The target is an archaeal SprT-like domain-containing protein.

Target sequence: MVILLKLLIKSVLNKGRKEWPTVSTRSGIEYFLSRLSCRYQIGPISVSIRSKIWIREWTNNPKAIACAWREDREMFAAFADSLVTPLHPKCLFLRSWKERNFLRAIIHEFVHLYLRTKHPHIVESHSPEFIAMELDLAREYGIFI

Starting minibinder: DMLDELDELDKELEDAFDDMMDSLDEKDEEFKGQPNPAQKLIEYGAKALAEFQKKFAELDKRFVEIQKRNPDAY

Co-folded model of the target and the binder:
């Protein structure tokens, strides 16, 4: 009886949860971003996994753990190795906040690239347009209640 | 560091879930000699789940606050 009740509780906790993409590897992150790039009609994004030190030097930002930039019409995103999180061992029904944070980081960098490409007249980095789009995408994946 | 704060939330969630599961085992044993033990366990399980869901909502609020305090991380 208790075993069946535990299974039912796990089933209830998983109900209605949006399926999250597999983003634990460089190629998985690139695949997820390629789907967004296709959907929003921008070019491919090259992904790298870097040390926090590299990212902080590249951005000149001592707190940075992810970044995105454009060079010669190409788009790039880099993520700290410490930010890249494998699925939690109790996964599917106990999504960790580190996993939520990493998926949000991927979305955050994508929105920068999208706005810089399609709406370059918006010069404010975290504009109302950025915030709205980031929130809409995050809600699609269940990151912001 | 933001990642350390998120590790703390993940640990609290894991501990709360494990505590809920352990309490089901304890109540299963407690109800074993009583009338309607299956019904009592189901009723307890619903209350335990509701308490866990309240804890989850608390952690969600803290997650949002952590994110707001670290706007420059990305």
């Amino acid at each position: 009886m208790v075993i069946l009740l535990k299974l039912l509780i796990k089933s209830v906790l998983n109900k209605g949860r949006k399926e999250w993409p597999t983003v634990s590897t460089r190629s998985g992150i690139e695949y997820f971003l390629s789907r967004l790039s296709c959907r929003y009609q921008i070019g491919p994004i090259s992904v790298s996994i870097r040390s926090k030190i590299w990212i902080r030097e590249w951005t000149n930002n001592p707190k940075a753990i992810a970044c995105a930039w454009r060079e010669d019409r190409e788009m790039f995103a880099a993520f700290a190795d410490s930010l890249v999180t494998p699925l939690h061992p109790k996964c599917l029904f106990l999504r960790s906040w580190k996993e939520r944070n990493f998926l949000r980081a991927i979305i955050h960098e994508f929105v920068h690239l999208y706005l810089r490409t399609k709406h370059p007249h918006i010069v404010e980095s975290h504009s109302p347009e950025f915030i709205a789009m980031e929130l809409d995408l995050a809600r699609e994946y269940g990151i912001f209640i | 560091d933001m990642l350390d704060e998120l590790d703390e939330l993940d640990k609290e969630l894991e501990d709360a879930f494990d505590d809920m599961m352990d309490s089901l085992d304890e109540k299963d044993e407690e109800f074993k000699g009583q009338p309607n033990p299956a019904q009592k366990l189901i009723e307890y399980g619903a209350k335990a789940l509701a308490e866990f869901q309240k804890k989850f909502a608390e952690l969600d609020k803290r997650f949002v606050e952590i994110q707001k305090r670290n706007p420059d991380a990305y």

Everything said here about binding, from structures to outcomes, comes from computed predictions rather than measurements.

The first step made two changes in the binder's first helix, L24V and D28S. L24 had rested against the target's K6, and D28 against its V2. Predicted binding was essentially unchanged, so the starting design remained the current lead. Both smaller side chains only grazed the target, suggesting that little depended on a close fit here.

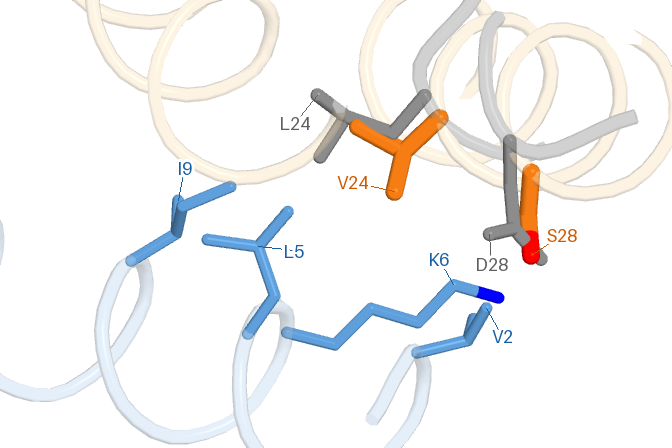
L24V and D28S near the target's V2, L5, K6 and I9, with old side chains in gray, new ones in orange and target residues in blue. Dashes in these pictures mark polar contacts in a single prediction; the text goes by what most predictions agree on, which may be fewer bonds.

Step two tried L59K and F63Y in the second helix. Both original residues touched the target's W97, and F63 also met R100, N101 and I143. The pair was predicted to be neutral and was not kept. K59 still lay against W97, probably using the greasy stem of its side chain. Y63 gave up R100 and I143 but hydrogen-bonded to the backbone of N101, perhaps an even trade.

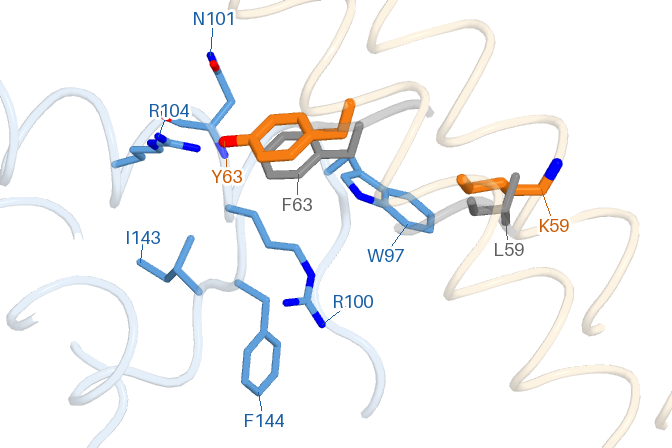
F63Y and L59K with the target's W97, R100, N101 and I143.

Next came F17Y and Y74F. F17 sat among the target's K10, L13, F93 and L94, while Y74, at the binder's tail, contacted I65, R104, A105 and H108 and hydrogen-bonded to N101. This variant ranked about level with the current lead, which stayed. Y17 retained only the target's L13 and L94. F74 lost the hydrogen bond and R104 but held its other neighbors, so the hydroxyl looked dispensable.

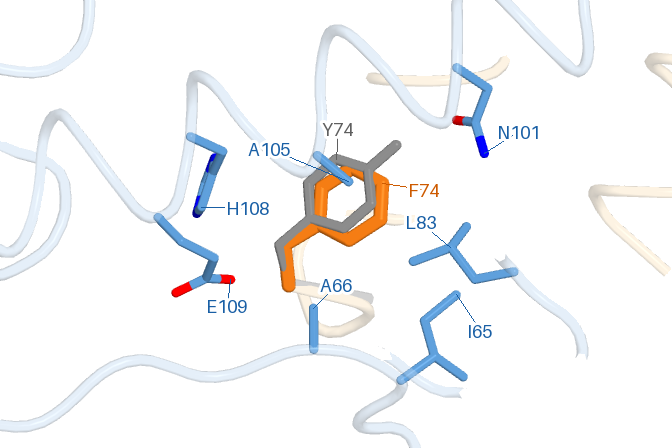
Y74F beside the target's I65, N101, A105 and H108.

Step four combined F17E with I42W, replacing the same well-surrounded phenylalanine and an isoleucine that just brushed the target's L5. The design ranked far worse and was discarded. No reliable binding pose emerged, leaving no contacts to read. A charge in the hydrophobic patch around the target's F93 and L94 is a plausible cause, though the bulky tryptophan may have contributed.

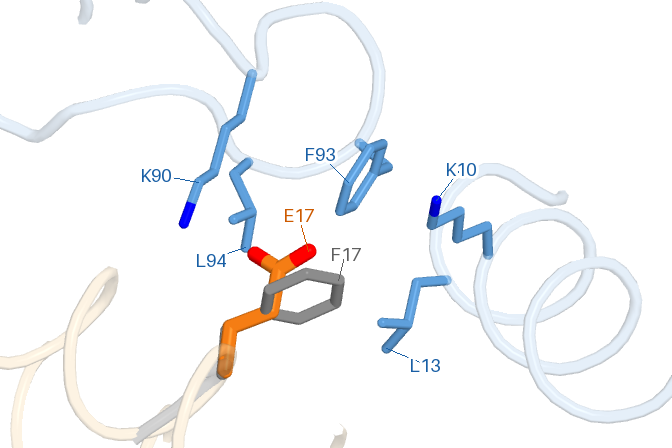
F17E, laid onto the earlier design's pose, with the target's K10, L13, F93 and L94.

In step five, D25L and Q67L replaced two polar residues. D25 had formed a salt bridge with the target's K6, and Q67 had hydrogen-bonded to N101 and R104. The changes were predicted to destabilize the complex and were dropped. L25 found the target's V2, and L67 lay against R104 and F144, but these nonpolar contacts apparently did not repay the lost polar ones.

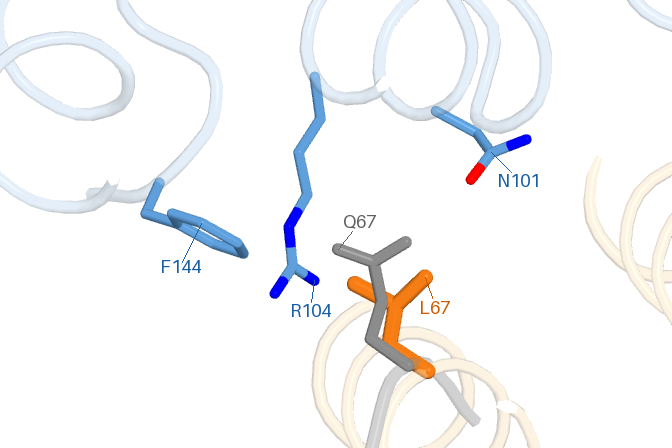
Q67L with the target's N101, R104 and F144.

Step six introduced L24W and A73F. L24 touched the target's K6, and A73 made a backbone-to-backbone hydrogen bond with I65. The modelled interaction got weaker, and the current lead stood. W24 spread over the target's V2, L5, K6 and I9, while F73 lost the backbone bond and moved in among I65, R104, A105 and H108. The binder's M20, M21 and Y74 each lost a contact, so the new rings may have displaced useful neighbors.

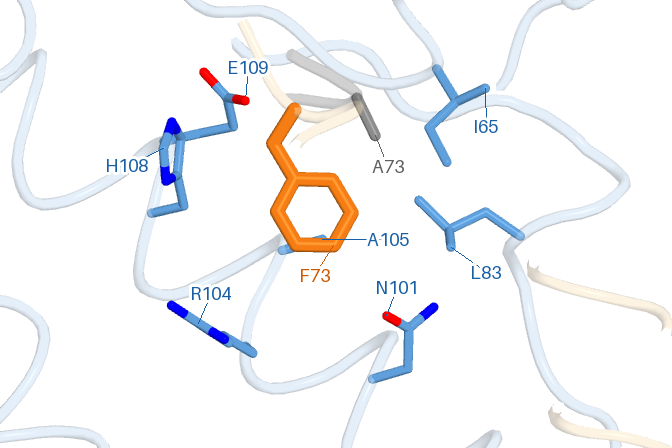
A73F among the target's I65, R104, A105 and H108.

L24I and Q53S followed, altering the leucine beside the target's K6 and a glutamine that skimmed its L13. Predicted binding stayed about the same, and neither was adopted. I24 made only light contact, and S53 had no consistent partner. Like valine, isoleucine seemed an acceptable medium-sized hydrophobe at position 24.

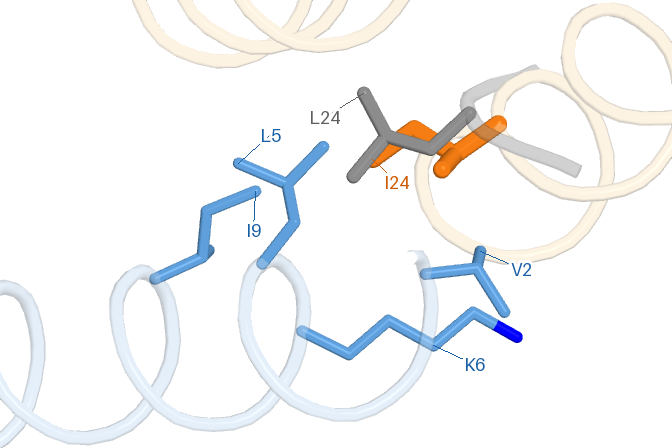
L24I near the target's V2, L5, K6 and I9.

Step eight paired M21Q with G45Y. M21 lay against the target's K6 and K10, and G45 was just within reach of L5 and I9. The pair was predicted to be deleterious and was set aside. Y45 contacted the target's L5, K6 and I9, but Q21 lost its hold, and the binder's F17, L24 and L41 each shed a contact. The tyrosine may have wedged the surfaces apart, or the methionine may have been missed.

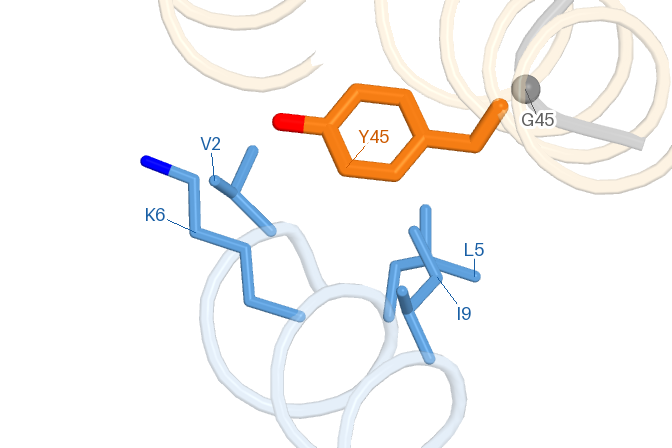
G45Y with the target's V2, L5, K6 and I9.

Step nine tested L9W and D10P. L9 leaned on the target's W97, while D10 touched S96 and hydrogen-bonded to the backbone of W97. Predicted binding was reduced, so the current lead held. Both replacements barely reached W97, and the binder's D7 lost its salt bridge to K98. Proline cannot reproduce aspartate's hydrogen bond and tends to distort helices, making it the likelier, though unisolated, cause.

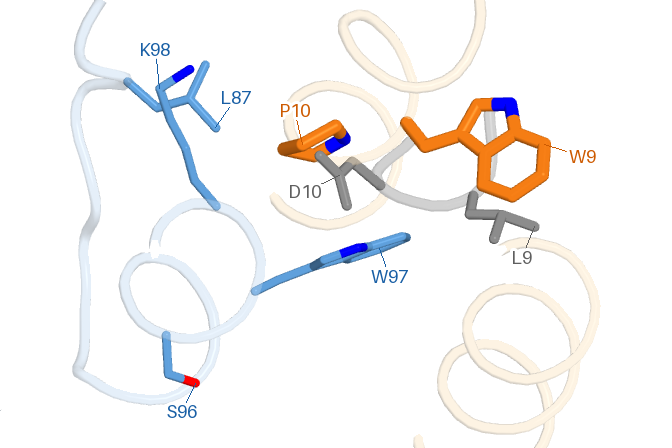
D10P and L9W near the target's L87, S96, W97 and K98.

Then came D10Y and L24E, replacing that same aspartate and the leucine next to the target's K6. The variant ranked much worse and was rejected. It had no trustworthy pose. Tyrosine may have been too large for the aspartate's spot, and glutamate may have suited the target's nearby V2, L5 and I9 poorly.

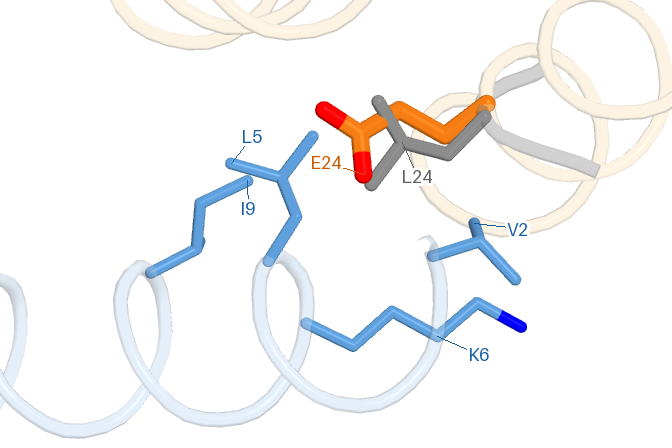
L24E, laid onto the earlier design's pose, with the target's V2, L5, K6 and I9.

Step eleven made L13Q and A57K. The binder's L13 had rested on the target's W97, while A57 had no regular contact. The changes were predicted to stabilize the complex, and this became the current lead. Q13 hydrogen-bonded to W97 and to the backbone of the target's R95, whereas K57 stayed out of contact. Glutamine probably mattered more, since its amide could satisfy polar groups that leucine could not.

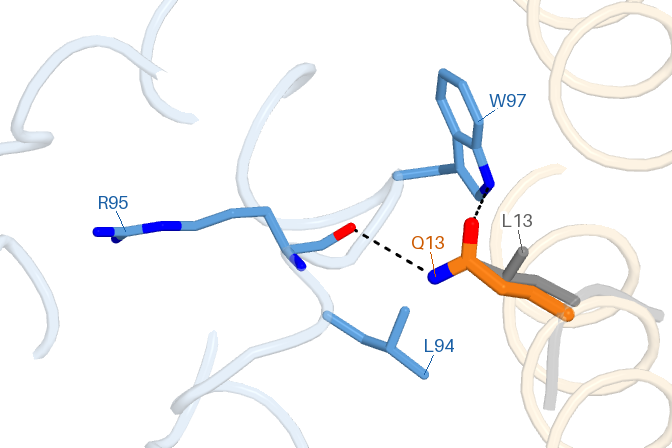
L13Q with the target's L94, R95 and W97.

Step twelve tried D10S and Q13Y. In the current lead, D10 hydrogen-bonded to the backbone of the target's W97 and K98, and Q13 had its bonds to R95 and W97. Predicted binding fell sharply, and both changes were abandoned. S10 kept the W97 bond but not the one to K98. Y13 traded the glutamine's bonds for one to the backbone of F93 and lay against F93, L94 and W97. The target's loop here seemed to need precisely placed polar partners more than extra surface.

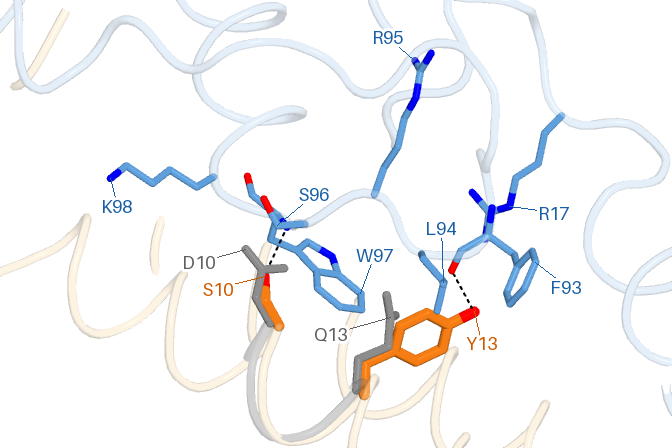
Q13Y and D10S with the target's F93, L94, R95, S96, W97 and K98.

In step thirteen, F56E was combined with Y74F. F56 touched the target's W97, and Y74 contacted I65, A105 and H108 and hydrogen-bonded to N101. The design ranked better and took over as the current lead. E56 formed a salt bridge with the target's R17, and F74 lay among I65, R104, A105 and H108. Since Y74F had earlier been part of a neutral pair, the new charge pairing is the likelier explanation, though it was never tested alone.

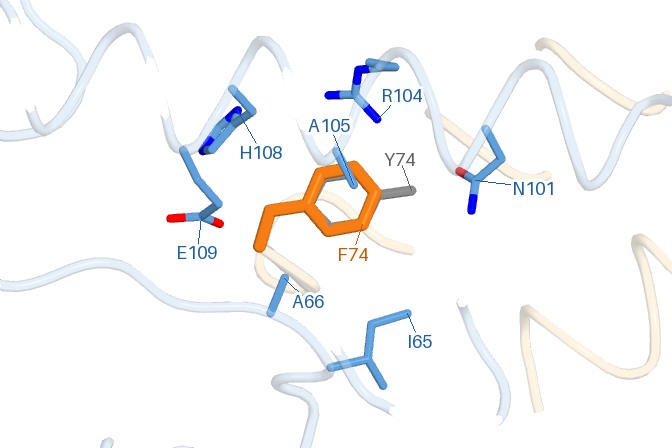
Y74F with the target's I65, N101, R104, A105 and H108.

D28E and K54A came next. D28 touched the target's V2, and K54 had no lasting contact. The modelled interaction was about as strong as before, so nothing was carried forward. E28 added a hydrogen bond to the backbone of V2, and A54 remained out of contact. A bond so near the end of the target's chain may be too exposed to add much.

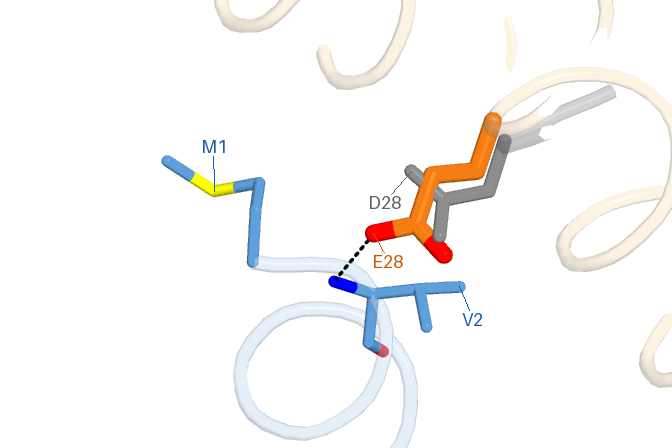
D28E beside the target's M1 and V2.

Step fifteen brought D7E and D60R. D7 formed a salt bridge with the target's K98, while D60 formed one with R100 and touched W97. These were predicted to be neutral, leaving the current lead in place. E7 preserved its bridge. R60 lost the R100 pairing but kept W97, reached F144 and I145 and hydrogen-bonded to the backbone of F144. Those gains may have been offset by placing a positive charge near R100.

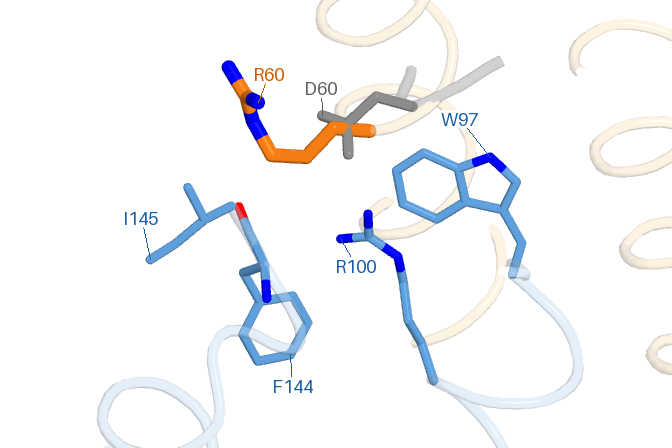
D60R with the target's W97, R100, F144 and I145.

Step sixteen made L9Q and D60Y. Both old residues contacted the target's W97, and D60 also paired with R100. The changes were predicted to be beneficial and were kept. Q9 still rested on W97. Y60 lay against the target's W97, F144 and I145 and hydrogen-bonded to the backbone of I145. It reached the same hydrophobic patch as arginine without the charge, which may explain the gain, although Q9 could share the credit.

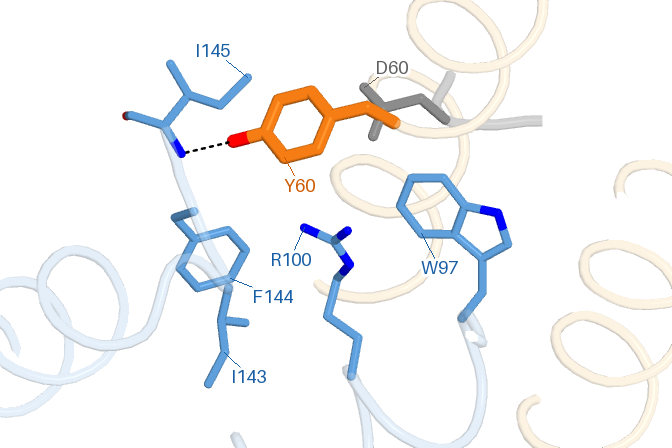
D60Y with the target's W97, R100, F144 and I145.

That design was the best overall. Carrying L9Q, L13Q, F56E, A57K, D60Y and Y74F, it ranked far better than the start and had a confidently predicted interface, although the E56 salt bridge was no longer evident.

Final sequence: DMLDELDEQDKEQEDAFDDMMDSLDEKDEEFKGQPNPAQKLIEYGAKALAEFQKKEKELYKRFVEIQKRNPDAF

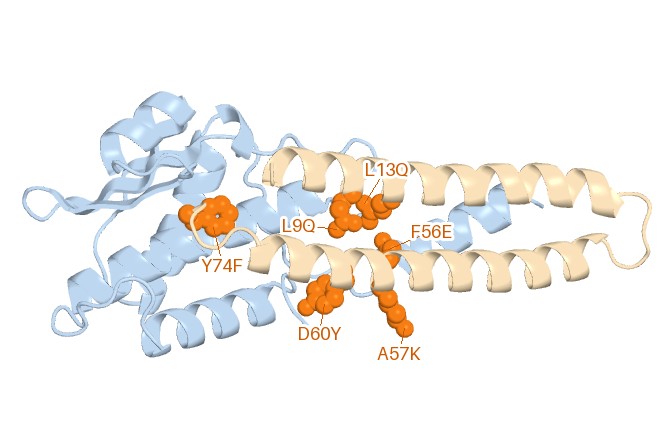
The whole final complex, with the target in pale blue, the binder in pale orange and side chains that differ from the start as orange spheres.

The predictions favor a binder that surrounds the target's W97 with both polar and aromatic side chains. Aspartate at binder position 10 and glutamine at 13 engage the backbone from R95 to K98, while tyrosine at 60 and an aromatic at 63 cover W97 and the target's hydrophobic end. Elsewhere, they favor an aromatic at 17 against the target's F93 and L94, a medium hydrophobe at 24, and an aromatic at 74 beside I65 and H108. Acidic residues at 7 and 25 suit the target's K98 and K6, glutamine at 67 suits N101 and R104, and glutamate appears useful at 56.

Because changes came in pairs, the warnings are inferences. The predictions argue against replacing the binder's D10, putting a negative charge at 17 or 24, and trading the polar contacts of 13, 25 and 67 for hydrophobic bulk. They also disfavor large rings at 24, 45 and 73, where touching more of the target came with weaker predicted binding.